# Nanobody mutations at a helix-and-loop site on an integrase

The target is a site-specific integrase from Gammaproteobacteria, possibly a single domain of it. The site mixes aliphatic and aromatic side chains with polar and basic ones, spread over helices and adjoining loops. A nanobody (VHH) must therefore cover nonpolar surface without leaving nearby polar groups short of partners.

Target sequence: MSKSPFIESIRNVLRTKRYSLKTEKAYLYWVRKFIYFHQKRHPAQLREAAIEQFLTHLAVEAKVSPLTQNQALCALIFMYRHVLNVELEHMQFQFAKTPK

Starting nanobody: QVQLVEYGGGSVQAGGYLRLSCVASGSIDDDYLMGWYRQAPGKERELVASILYKNFKIYADSVKGRFTISRDNAKNTVYLQMNSLKPEDTAVYYCAALDMRNLNSLYWGQGTQVTVSS

Folding the sequences together gives this model.
């Protein structure tokens, strides 16, 4: 069981909004990956540029599928909008490509 | 279950404009990540633009400043305004929808052809 109050707050918001358990697991996975990518900095200290860097890393270095990158995007935007109450502005990042 | 149908494709000369529409058969709301993709012959399908919530928009570098994505949830419709069209924009354009609440539910339209001649 996680000991992070912040992770538990995300889980609680997802549960309150009746997101599926499968989607909850995916969202928490991406939030943890994002935090680790930024050297365990709290997401409240990060903004659009940090999200752009992580999503670009997924596309360019991890070479994830477009669906996978979109799932990560959705999880991060959910966290900022609904958990941190931050309105994000337009972002730019490298898009994942369909594997051959 | 959401079904998507694209409209507005056609042939235009370079420098022209087109407006694509994507009509959803089910209700779509702000919690759908809506996107436009395109695929030219022999190339991989690529994201052109996407919109989440009311006004969170993402564009491919190749279309920035020329294309605008928008949504009208009351009409279950997403638009792509394409200005200053170039021959390189020639492709089949696809609408896609991803439900944020169920990340395994990705829906695609059947596509509409856009042809830009020089």

All structures and effects are computed by structure prediction, not measured. Numbering is sequential along each chain and follows no antibody scheme. Each step mutates the template, meaning the best nanobody so far, and is compared with it.

## CDR2 and the nonpolar patch

In step 1, Y53S/F56I is predicted to come out behind the template. In CDR2, Y53 lies against target I77 and R81, and F56 covers target I77, L88, E89 and M91. S53 offers a hydrogen bond to R81, while I56 reaches only I77. One polar bond probably cannot replace the surface covered by two rings.

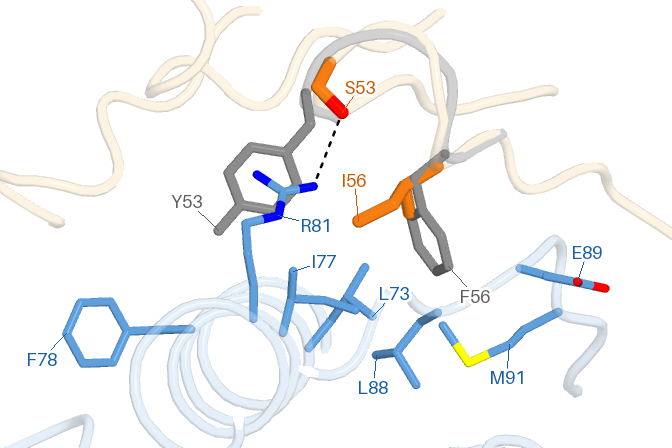
Y53S/F56I near target I77, R81, L88 and M91, with old side chains gray, new ones orange and target residues blue. Dashes in these pictures mark polar contacts in a single prediction; the text counts only contacts that most of the models share.

After N55S/I58L in step 2, the modelled interface is plausibly more stable. CDR2 position 55 has no persistent contact in either form. Position 58 exchanges target L73, F93 and F95 for M91 and F93, and framework K64 gains a hydrogen bond to target H90. Leucine may sit more comfortably on this patch, although neither mutation is isolated. Both enter the template.

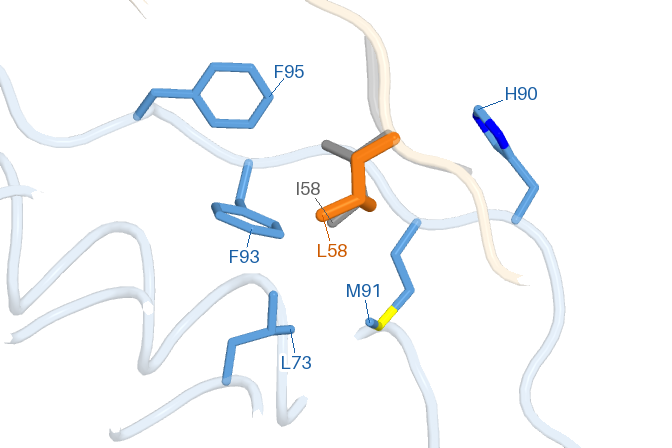
I58L beside target L73, M91, F93 and F95.

## The CDR3 edge and the CDR2 aromatics

With L106Q in step 3, the nanobody is predicted to bind more tightly. This CDR3 residue rests on target L67 before and after, and binder F56 additionally reaches target L73. Glutamine may preserve the contact through its methylenes while presenting its amide to water. L106Q is carried forward.

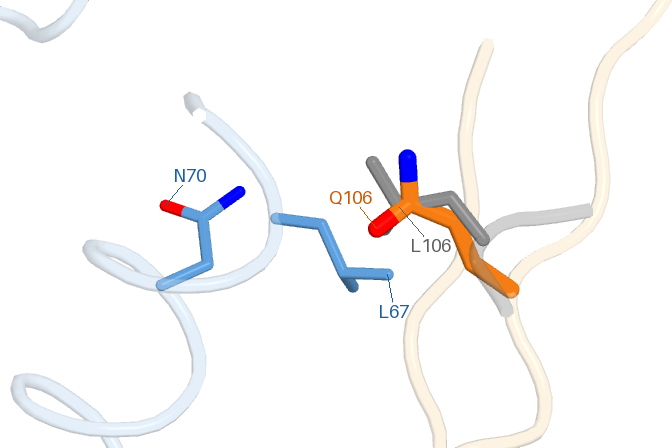
L106Q beside target L67 and N70.

The computed verdict on Y53L/N104R in step 4 is detrimental. L53 retains target I77 but gives up R81. In CDR3, N104 only grazes target K22, and arginine brings a second positive charge close to that lysine. Lost ring contact and repulsion could each contribute.

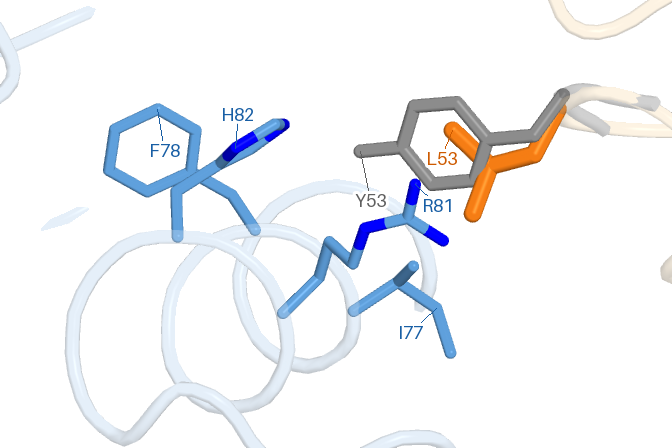
Y53L near target I77, F78, R81 and H82.

Step 5, F56D/L58Y, is expected to fall behind the template. D56 forms a salt bridge with target R81 but abandons L73, I77 and M91. Y58 adds target L73 to the M91, F93 and F95 that L58 touches in this template. The ion pair may be poor compensation for uncovering nonpolar surface, and the tyrosine hydroxyl may carry its own burial cost.

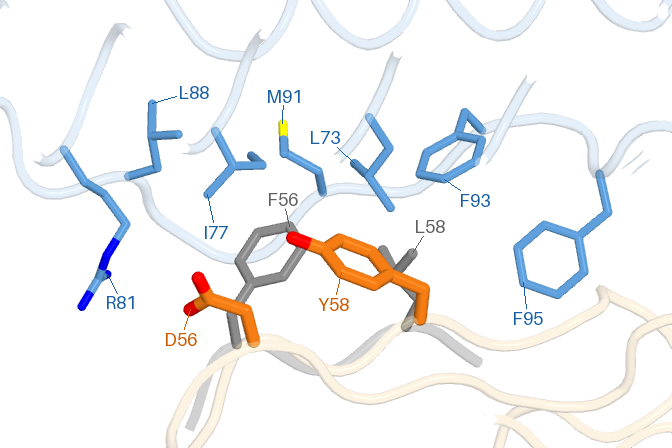
F56D/L58Y among target L73, I77, R81, M91, F93 and F95.

## Side chains across the three loops

After L103V in step 6, the modelled interface is about as stable as before, and the template stays. In CDR3, L103 contacts target Y27 and Q71 and hydrogen-bonds to Q71 through its backbone. Valine preserves these interactions and adds target T23, suggesting that a smaller aliphatic residue suffices.

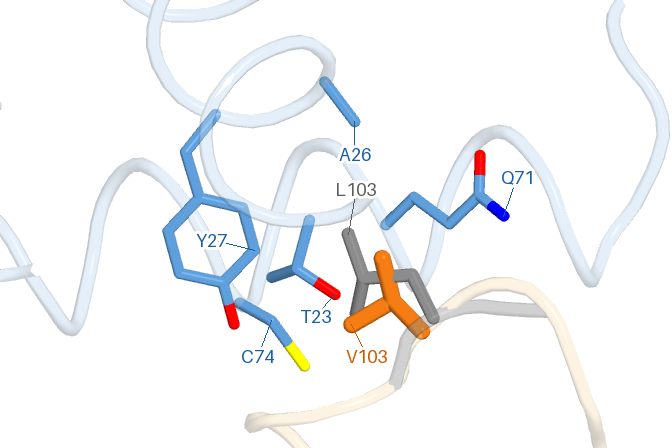
L103V beside target T23, Y27 and Q71.

With F56L in step 7, predicted binding is much like that of the template, which is retained. Leucine loses target L73 but still covers I77 and M91. An aromatic ring thus appears dispensable here if nonpolar reach is maintained.

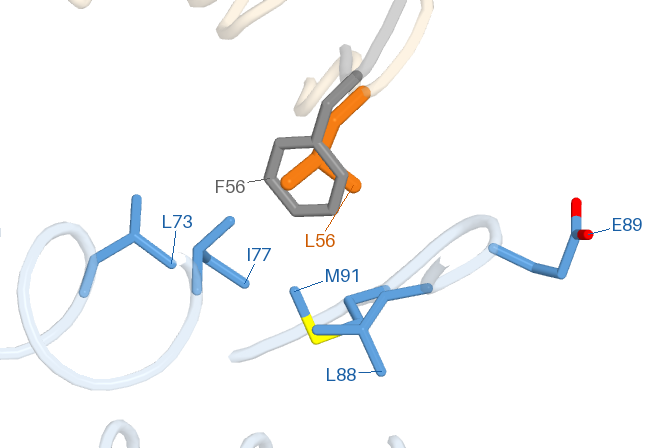
F56L beside target L73, I77 and M91.

The N104S/Q106V variant of step 8 is computed to be detrimental. S104 loses the marginal contact with target K22. V106 scarcely reaches target L67, and binder L98 also loses that residue. Valine may be too short to keep this edge closed, though the serine's share is unknown.

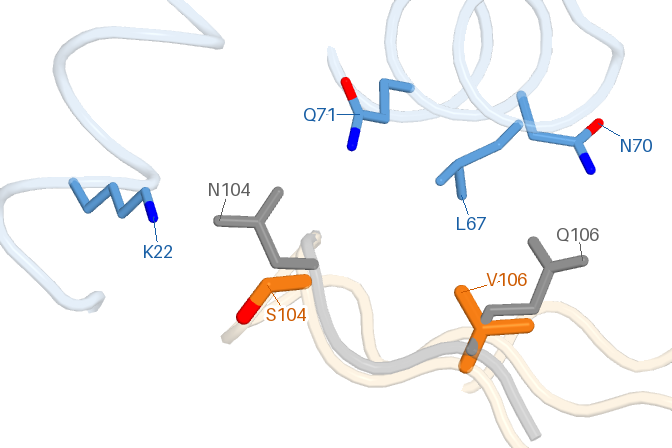
N104S/Q106V near target K22, L67, N70 and Q71.

Step 9, L52F/L103I, is predicted to finish far behind the template. In CDR2, F52 adds target L73 to the existing I77 contact, and I103 adds target T23 and A26. However, binder L33, F56 and L98 lose target C74, L73 and N70, respectively. Since valine is tolerated at 103, crowding by the ring at 52 is a reasonable but unproven explanation.

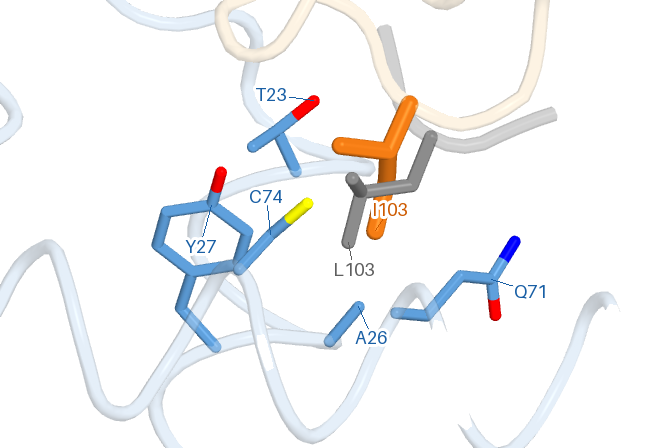
L103I beside target T23, A26, Y27 and Q71.

After L33V in step 10, the modelled interface is plausibly far less stable. L33, in CDR1, sits against target N70 and C74. The valine variant cannot be placed with confidence, so its contacts are unknown. The size of this single-mutation effect suggests that leucine's length helps seat the nanobody.

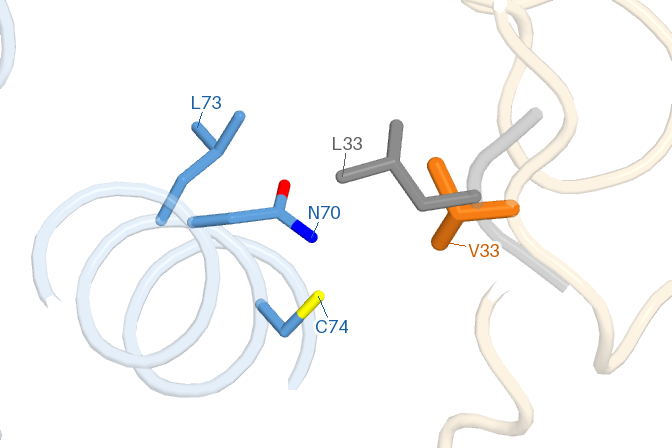
L33V near target N70, L73 and C74.

With Y53I in step 11, the nanobody is predicted to bind much more loosely. Tyrosine spans target I77 and R81, whereas isoleucine only brushes R81 and E87. Binder L33 also loses target N70 and C74, despite new contacts elsewhere. The ring may hold the neighbouring loops in position as well as cover surface.

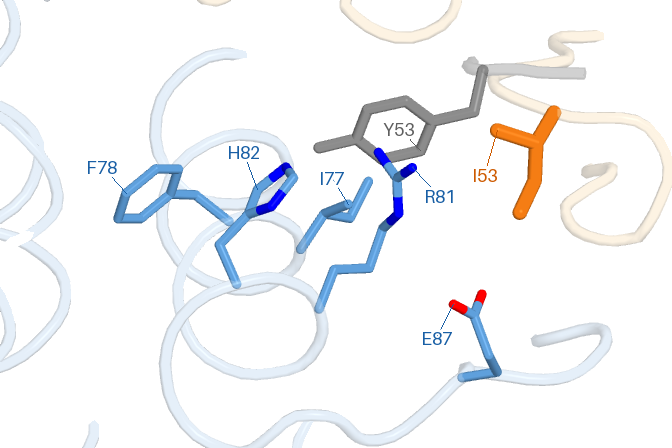
Y53I near target I77, R81 and E87.

## Position 58 and its surroundings

The computed verdict on L58F/N102H in step 12 is beneficial. F58 keeps target M91, F93 and F95 and adds L73. In CDR3, position 102 remains peripheral, skimming target T23 and now S20. The backbone of framework R45 also gains a hydrogen bond to target T98. Fuller coverage by a nonpolar ring is the likelier cause, although histidine may contribute. Both mutations join the template.

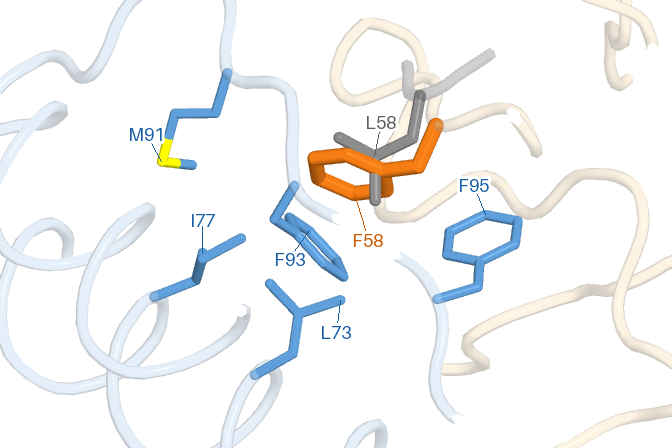
L58F among target L73, M91, F93 and F95.

Step 13, F56T/F58L, is expected to come out far behind the template. T56 retains target I77 and hydrogen-bonds to the L88 backbone, but no longer covers L88 or M91. L58 loses target F95. Shrinking both residues probably leaves too much of the patch open.

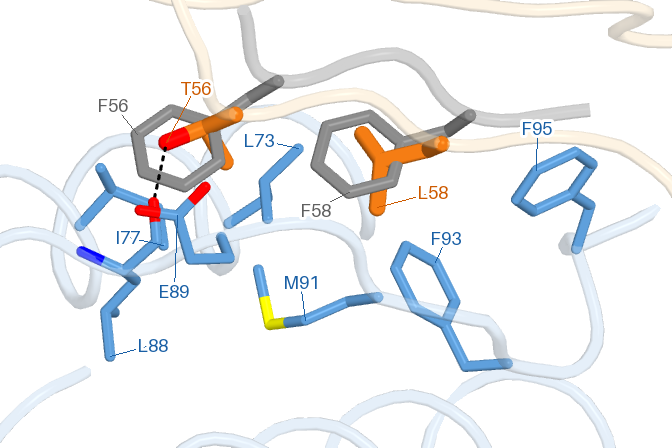
F56T/F58L near target I77, L88, M91, F93 and F95.

After F56I/Y59N in step 14, the modelled interface is plausibly less stable. The contacts of F56 with target I77, L88 and M91 all become marginal. CDR2 position 59 only skirts the target, near F95, in either form. Isoleucine may lack the reach of leucine, but a role for the lost tyrosine cannot be excluded.

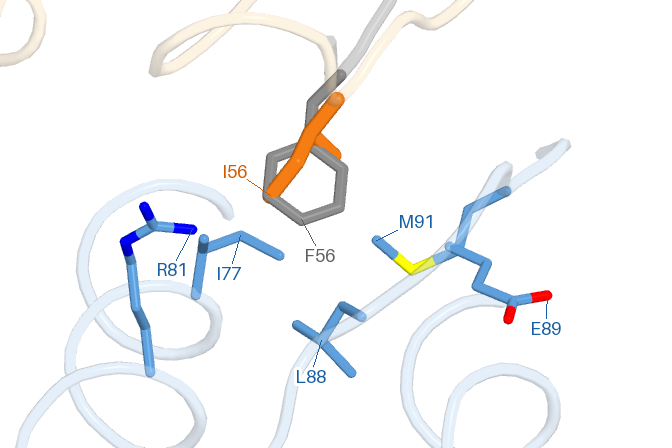
F56I near target I77, L88, E89 and M91.

With F58M in step 15, predicted binding is looser. Methionine keeps target L73, F93 and F95 but loses M91, and framework E44 loses target T98. A flexible chain seems to fill this patch less well than a rigid ring.

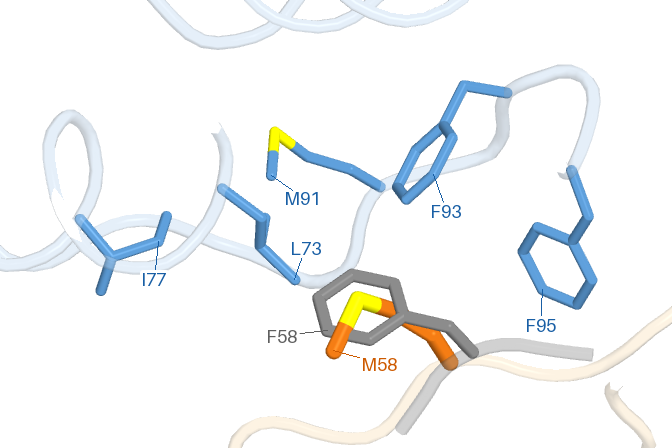
F58M among target L73, M91, F93 and F95.

The F58M/L103E variant of step 16 is computed to be strongly detrimental. M58 now touches only target L73 and F93. E103 leaves target Y27, Q71 and C74 for K22, keeping its backbone bond to T23 but losing that to Q71. The loss exceeds that of F58M alone, suggesting that a carboxylate suits this pocket poorly.

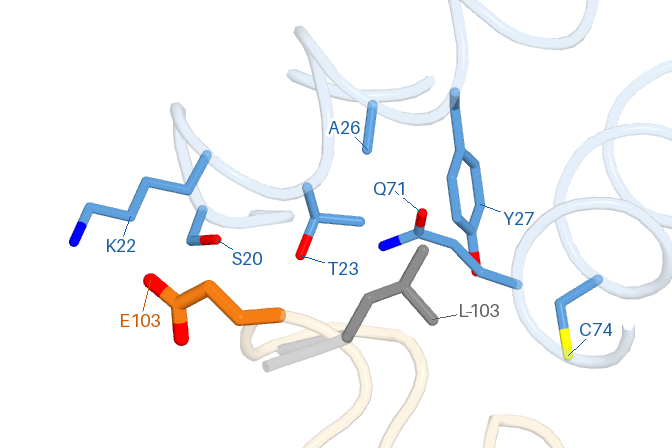
L103E near target K22, T23, Y27, Q71 and C74.

## The complex

The best design is the template from step 12, which carries N55S/I58F/N102H/L106Q relative to the start. It is predicted to be far better than the starting nanobody, with a confidently modelled interface.

Final nanobody: QVQLVEYGGGSVQAGGYLRLSCVASGSIDDDYLMGWYRQAPGKERELVASILYKSFKFYADSVKGRFTISRDNAKNTVYLQMNSLKPEDTAVYYCAALDMRHLNSQYWGQGTQVTVSS

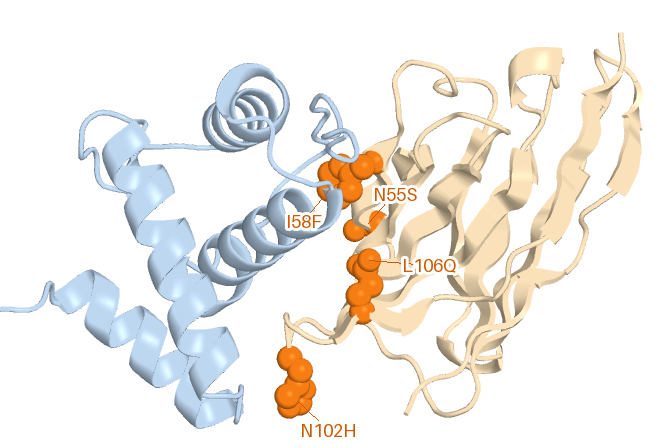
The final complex, with the target pale blue, the nanobody pale orange and side chains that differ from the start as orange spheres.

## What the site asks of a binder

The predictions favor broad nonpolar coverage by CDR2: phenylalanine at 58 against target L73, M91, F93 and F95, phenylalanine or leucine at 56 against target I77 and M91, and tyrosine at 53 across target I77 and R81. They also favor keeping leucine at 33 against target N70 and C74. In CDR3, leucine or valine suits position 103 beside target Y27 and Q71, and glutamine suits 106 beside target L67.

The predictions disfavor shortening L33, replacing the ring at 53, putting methionine at 58 and placing an acid at 103. Evidence from paired mutations also argues, less firmly, against a ring at 52, a positive charge near target K22, valine at 106, and polar or β-branched residues at 56. No variant that trades nonpolar coverage at 53 or 56 for a hydrogen bond or salt bridge is predicted to gain.